The starting design was a 125-residue nanobody (VHH) modelled against a DUF6998 domain-containing protein from Bartonella, of which the sequence shown may be a single domain.

Target: MASSPTILKQSIAELLAICDKLREAYPARSFALDGVLLGDIGKTLAEADYFLKILSPKQQQHNAVSTHPDNHGAKIELRVTMQDSIFYMGVTEERVPDYYLGLKIKHNGDLEEIYNGPGWLINEYFGFKNKQIKTTSRTLDIKRLKQLNKDPRANLKIRKRP

Starting design: QVQLVESGGGSVQAGGSLRLSCVASGDTSYTKVLGWFRQAPGKEREGVAALRISDGSTYYADSVKGRFTVSLDNAKNTVYLQMNSLKPEDTALYYCAARNLSFEVYGLSALYLYWGQGTQVTVSA

Predicted complex (target, then binder):
């Protein structure tokens, strides 16, 4: 099976329909499509669209590496969201990725780049060099990340497949 | 915001030696790799040597292996390029460059954010 993007996009639509049905029945809760399932969908879509390889779960520092010759082996933190915020694990010097690829999954299954660029630029922009930071992760606002993605220093990007 | 200032260029006869210096200043806290590039007239800029700060790993272009040595003085934020057994083909404008990315593709100029003004090296036959 060389490609199956149709099954993922159709499955997203079905999952969202189930989420809508649950919200109608139990309106006090969001029933958001998120978590490990959304992560696995996002990883599969990204591996098809970008020159990257997803790492096994036992490699906890970064979840992907670049396969493009220009930056082969560069460490990638890949995150996906359907919300207005996105997870970032690269807060500390030990964990900052070479690249961060933050993607929004649209309701039709299409990917929108929130941020594709160096991890160090995120840490500079959000001020994570503070020595008082005790946690290894943050939830970041996607509007701010999209603005940062316009910085010329974010033009060092993970390559998309043709 | 990293500033890089090269020095030590000049003219030398073939077989001679020169030592280039590059002082890095500004916010170097994100700097992961320091490198040397060169550009001869009418040629593309090419990677010459590089050093990764975290573990001291080095890279050399095939044309300079065994003749050039890159080294770092962390206390002075200064990277050096010792150039021995110089050839006329080494004549070029030599640039110091810095990047905030640590992965092991060193010789591509597009990966470097910060550049010095260059220092001329001329090797006469």
């Amino acid at each position: 099976m060389a490609s199956s993007p149709t099954i993922l996009k159709q499955s997203i639509a079905e999952l969202l329909a189930i989420c809508d049905k649950l919200r109608e029945a139990y309106p006090a809760r969001s029933f958001a499509l998120d978590g490990v399932l959304l992560g696995d969908i996002g990883k599969t879509l990204a591996e098809a669209d970008y020159f990257l390889k997803i790492l096994s779960p036992k490699q906890q520092q970064h979840n992907a590496v670049s396969t493009h010759p220009d930056n082969h082996g560069a460490k990638i933190e890949l995150r996906v969201t359907m919300q207005d915020s996105i997870f970032y694990m690269g807060v500390t010097e030990e964990r900052v990725p070479d690249y961060y690829l933050g993607l929004k999954i649209k309701h039709n299954g299409d990917l929108e780049e929130i941020y594709n660029g160096p991890g160090w630029l995120i840490n500079e922009y959000f001020g994570f060099k503070n020595k008082q930071i005790k946690t290894t992760s943050r939830t970041l606002d996607i509007k701010r990340l999209k603005q940062l993605n316009k910085d010329p220093r974010a033009n060092l990007k993970i390559r998309k497949r043709p | 915001q990293v500033q890089l200032v090269e020095s030590g260029g000049g003219s030398v006869q073939a077989g001679g030696s020169l030592r280039l210096s590059c002082v890095a200043s500004g916010d170097t806290s994100y700097t992961k790799v320091l490198g040397w590039f060169r550009q001869a007239p009418g040629k593309e800029r090419e990677g010459v040597a590089a050093l990764r700060i975290s573990d001291g790993s080095t890279y050399y272009a095939d044309s300079v292996k065994g003749r050039f040595t890159v080294s770092l003085d962390n206390a002075k934020n200064t990277v050096y390029l010792q150039m021995n057994s110089l050839k006329p083909e080494d004549t070029a404008l030599y640039y110091c460059a810095a990047r905030n990315l640590s992965f092991e593709v060193y010789g591509l100029s597009a990966l470097y954010l910060y550049w010095g003004q260059g220092t001329q090296v001329t090797v006469s036959a």

All structures were predicted, and every binding outcome was inferred from them rather than measured. Residues are numbered sequentially along each chain, not by an antibody scheme.

The binder engaged the target through CDR1 and CDR3. In CDR1, D27 formed a salt bridge and S29 a hydrogen bond with target K129, K32 paired with target E93, and Y30 lay against target W120, E124 and K129. In CDR3, N100 and L113 also met the target's helical W120, and S102 hydrogen-bonded to target D98. Binder F103 rested among target N71, A74, D98 and Y99. Binder V105 covered the target loop residues D70 and N71, and binder L108 also reached D70.

The predicted outcome of N100→I for engagement of the target was a large loss. The asparagine had rested against target W120, whereas the isoleucine variant could not be placed reliably. A hydrophobic group might seem suited to tryptophan, but this position may need a polar amide or lack room for a β-branched side chain.

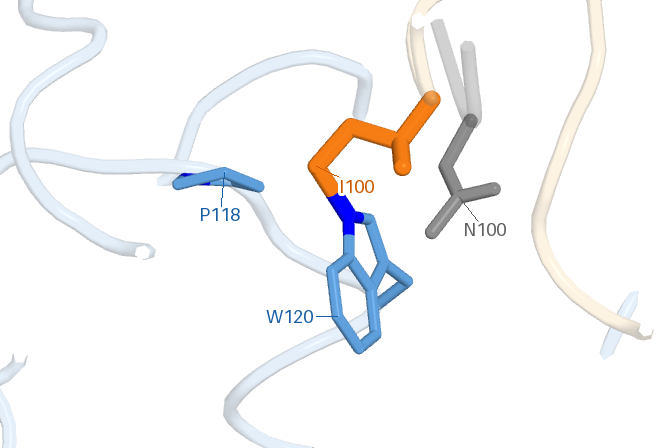
Binder N100→I is shown beside target P118 and W120, with the old side chain gray, the new one orange and target residues blue. These views use one predicted model apiece and draw its polar contacts as dashes; the discussion ignores those that don't recur across predictions.

In the L101→D/S102→T/V105→D variant, modelled recognition of the target was far poorer than in the current lead, and no dependable binding arrangement emerged. Binder L101 had grazed target D98, Y99, P118, W120 and L156, while S102 bonded to D98 and V105 covered D70 and N71. Two new carboxylates near target aspartates would plausibly be repelled, although the mutations were not separated.

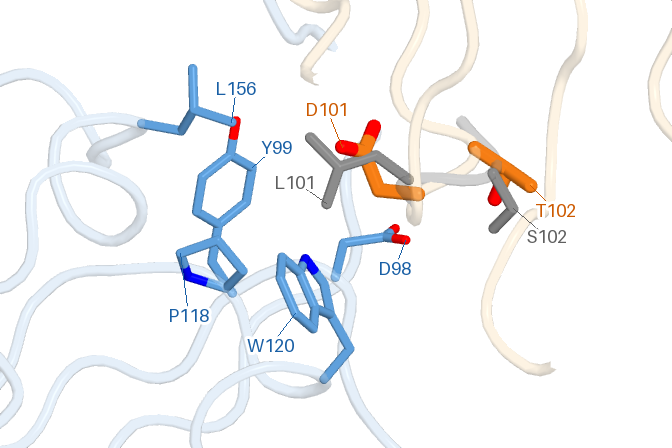
Binder L101→D and S102→T are overlaid on the earlier pose near target D98, Y99, P118, W120 and L156.

Turning to L101→S/F103→H, the pair was predicted to hurt binding severely. Both mutations made CDR3 more polar, and the binder's position became uncertain. Histidine retained a ring but may have replaced phenylalanine poorly against target N71, A74, D98 and Y99, while serine offered less nonpolar surface than leucine.

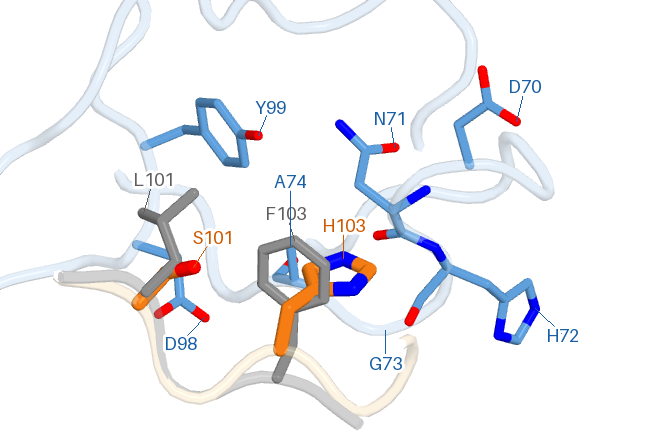
Binder F103→H and L101→S are superimposed on the earlier pose beside target D70 through A74, D98 and Y99.

Where Y30→K/L108→K was introduced, computed affinity fell sharply. Lysines replaced the CDR1 ring lying against target W120, E124 and K129 and the CDR3 leucine beside target D70, and no well-defined complex resulted. A positive charge could suit D70, so losing the ring and adding a like charge near K129 seemed the likelier cause.

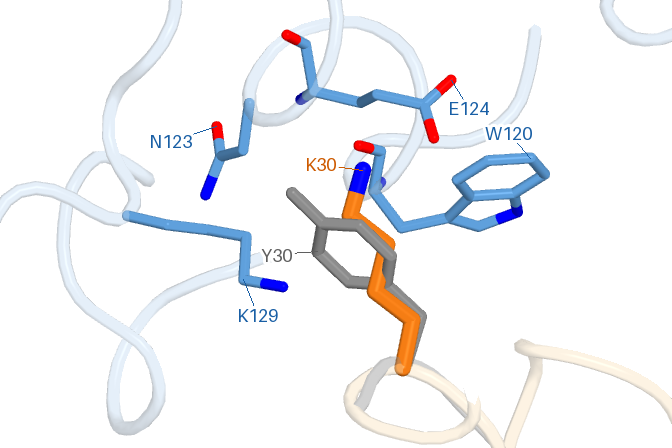
Binder Y30→K is overlaid on the earlier pose near target W120, N123, E124 and K129.

Compared with the current lead, the binder carrying F103→G showed a large loss of predicted affinity. Glycine removed the whole side chain that had contacted target N71, A74, D98 and Y99, leaving no trustworthy placement. This single mutation suggested that the ring anchored CDR3, although added backbone flexibility could also have contributed.

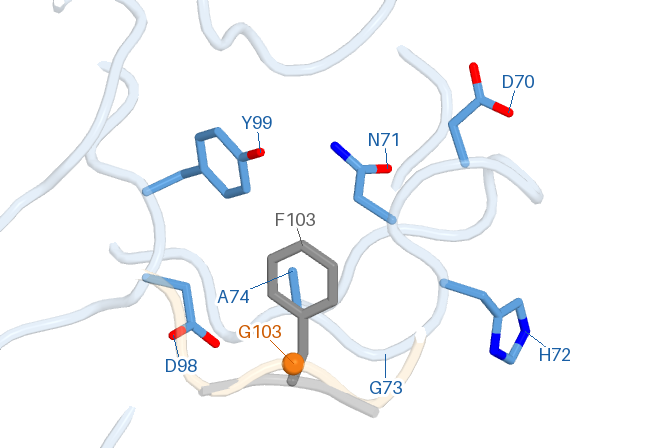
Binder F103→G is set onto the earlier pose beside target D70 through A74, D98 and Y99.

As for Y30→K/L101→D, the binder was predicted to end up binding far worse. Its orientation on the target was unresolved. The pair removed the aromatic contact with target W120 and would have put lysine near target K129 and aspartate near target D98, so repulsion was plausible at both sites.

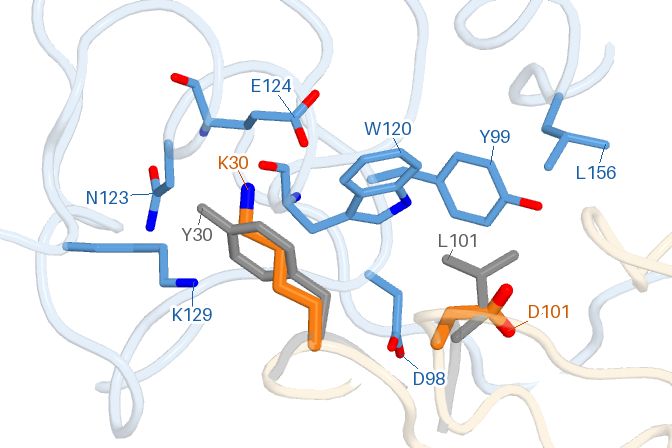
Binder Y30→K and L101→D are overlaid on the earlier pose among target residues including D98, Y99, W120 and K129.

The outcome of L108→F for modelled engagement was a loss. Leucine had leaned on target D70, but contacts for phenylalanine could not be assigned with confidence. A bulky, rigid ring was probably a poor partner for this acidic loop residue.

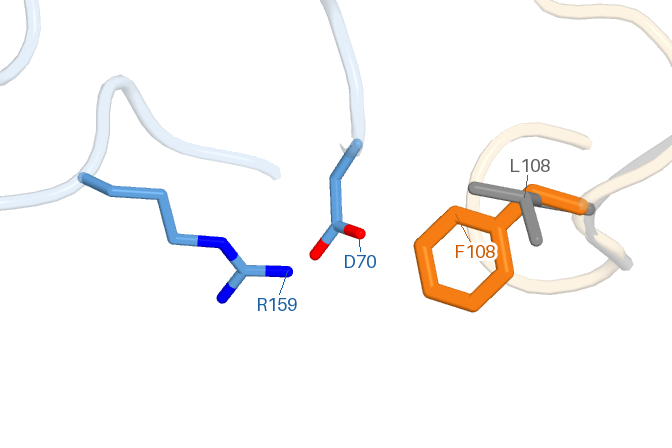
Binder L108→F is shown with target D70 and R159.

In the N100→G/L111→S variant, predicted recognition was poorer than in the current lead, which was still the starting design. Binder N100 had met target W120, and L111 had brushed target D70, Y99 and L156. The variant gave no reliable complex. Shortening both side chains may have cost contact surface or loosened CDR3.

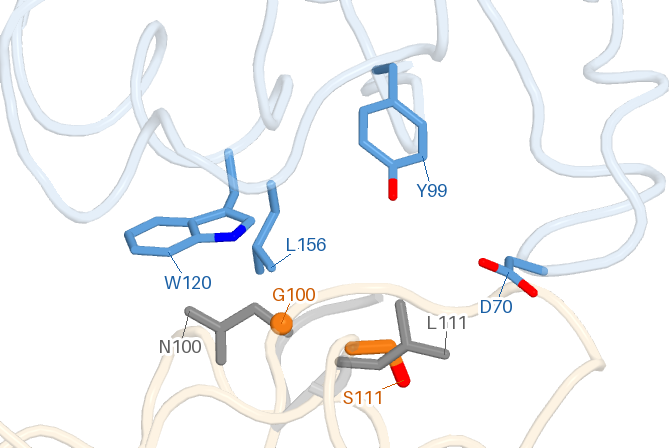
Binder L111→S and N100→G are shown with target D70, Y99, W120 and L156.

Turning to K32→R/L108→R/A110→K, the combination was predicted to help binding. Binder R108 kept the contact with target D70 and added a salt bridge to it, while K110, like the alanine before it, only skimmed target L156. At binder position 32, the salt bridge to target E93 gave way to a hydrogen bond with its backbone. Binder Y30 gained contact with target E93 and V96 and left E124, and S29 lost its bond to target K129. Charge pairing with D70 was a plausible source of the gain, though no mutation was isolated. All three were carried forward in the current lead.

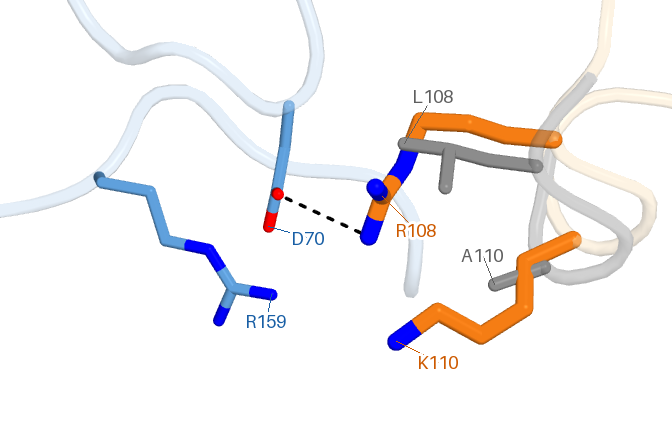
Binder L108→R and A110→K are shown with target D70 and R159.

Where L101→S/S102→A/F103→K was introduced, expected affinity dropped steeply. In the current lead, L101 lay against target D98, S102 held it through side-chain and backbone hydrogen bonding, and F103 occupied its original site. The variant had no dependable placement, consistent with losing a hydroxyl and two hydrophobic side chains at once.

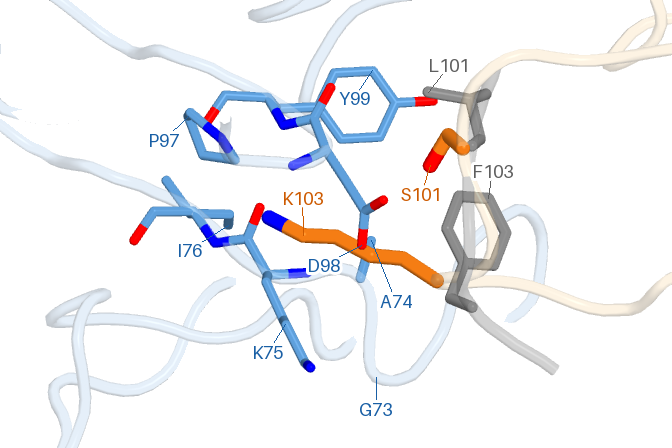
Binder F103→K and L101→S are superimposed on the earlier pose near target G73 through I76 and P97 through Y99.

Compared with the current lead, the binder carrying D27→E/N100→Q/F103→Y showed a large loss of computed affinity. The original residues had supplied the salt bridge to target K129, a contact with W120 and the ring beside N71 and A74. Each mutation was conservative but lengthened a side chain, and the binder could no longer be positioned reliably. At least one of these sites may have had little tolerance for extra length.

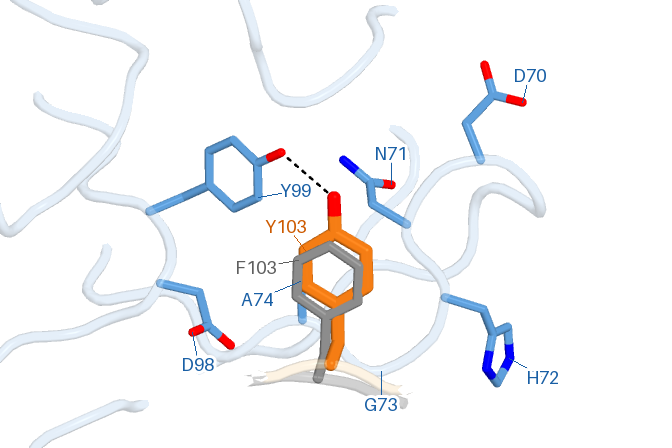
Binder F103→Y is shown with target D70 through A74, D98 and Y99.

As for L101→V/S102→P/F103→P, the binder ended up with far worse predicted binding. The mutations shortened a side chain touching target D98, removed the serine that bonded to it and eliminated the neighbouring ring. Consecutive prolines, which lack backbone amide hydrogens, probably also distorted CDR3, and no clear binding mode remained.

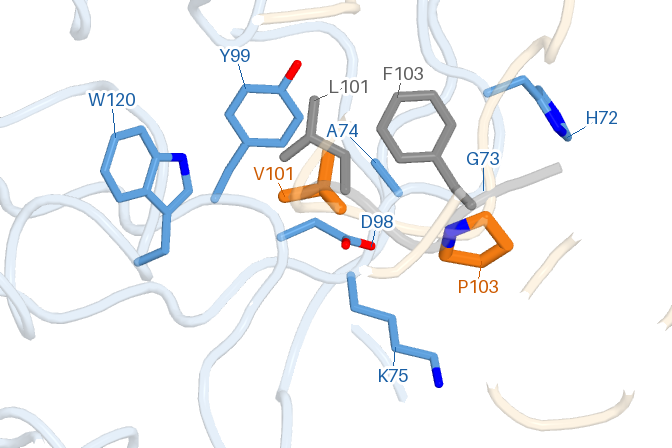
Binder F103→P and L101→V are overlaid on the earlier pose near target H72 through K75, D98, Y99 and W120.

The predicted outcome of S29→F/L113→Q for engagement was essentially no change. Binder S29 had scarcely reached target E93, whereas F29 lay against both E93 and K129, and Q113 preserved the leucine's contact with target W120. Binder R32 exchanged its bond to the E93 backbone for a salt bridge, while Y30 lost contact with target E93 and V96. These shifts may have cancelled out, and the mutations were not retained.

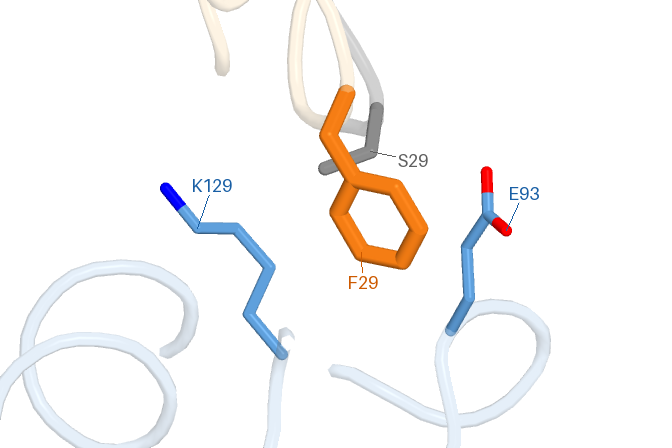
Binder S29→F is shown with target E93 and K129.

In the S57→N variant, computed recognition was improved over the current lead. Neither side chain at this CDR2 position made a persistent contact with the target, so the contacts did not explain the gain. The mutation was carried forward.

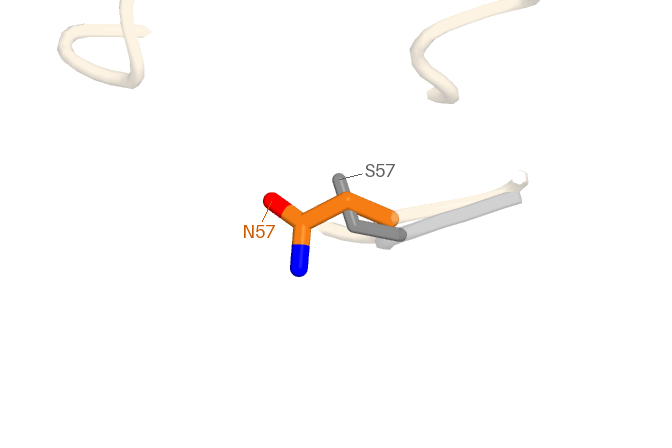
Binder S57→N is shown with no target residue near enough to be drawn.

Turning to L101→Y/L111→F, the pair was predicted to help binding. Binder Y101 extended the leucine's contact with target D98 to Y99 and P118. Binder F111 settled against target D70, N71 and L156, where leucine had made only glancing contacts. Binder K110 also gained a contact and salt bridge with target D70, while F103 lost contact with target D98 and Y99. The larger rings probably filled space that the leucines had left open, although their separate contributions were unknown. Both were retained.

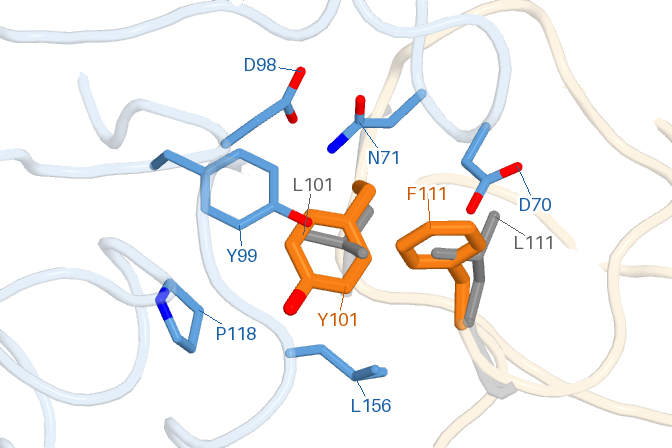
Binder L101→Y and L111→F are shown with target D70, N71, D98, Y99, P118 and L156.

The best design overall carried K32→R/S57→N/L101→Y/L108→R/A110→K/L111→F. It was predicted to bind far better than the starting design, and its interface was modelled with confidence.

Final design: QVQLVESGGGSVQAGGSLRLSCVASGDTSYTRVLGWFRQAPGKEREGVAALRISDGNTYYADSVKGRFTVSLDNAKNTVYLQMNSLKPEDTALYYCAARNYSFEVYGRSKFYLYWGQGTQVTVSA

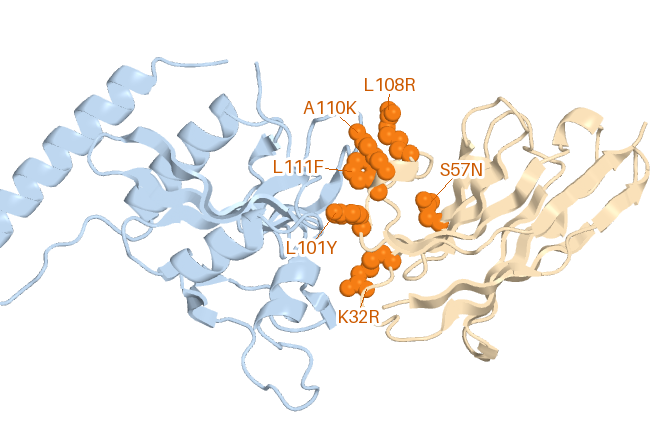
The final complex is shown with the target pale blue, the binder pale orange and the side chains that differ from the start as orange spheres.

Overall, the predictions favored a CDR3 that combined aromatic surface with partners for the target's aspartates. Its core comprised Y101 against target D98, Y99 and P118, the hydrogen-bonding S102 at D98, and F103 against N71 and A74. Around target D70, the favored binder residues were hydrophobic V105 and F111 and positively charged R108 and K110, although K110 lay close to the like charge of target R159. Target W120 was met by binder Y30, N100 and L113, the last of which tolerated glutamine in a paired mutation. Acidic D27 and basic R32 complemented target K129 and E93, and N57 was favored without a steady contact.

The predictions argued most directly against isoleucine at binder position 100, glycine at 103 and phenylalanine at 108, each tested alone. Combined mutations also suggested avoiding acidic residues facing target D70 or D98, lysine at binder position 30, small side chains at 101, prolines at 102 and 103, and simultaneous lengthening of D27, N100 and F103.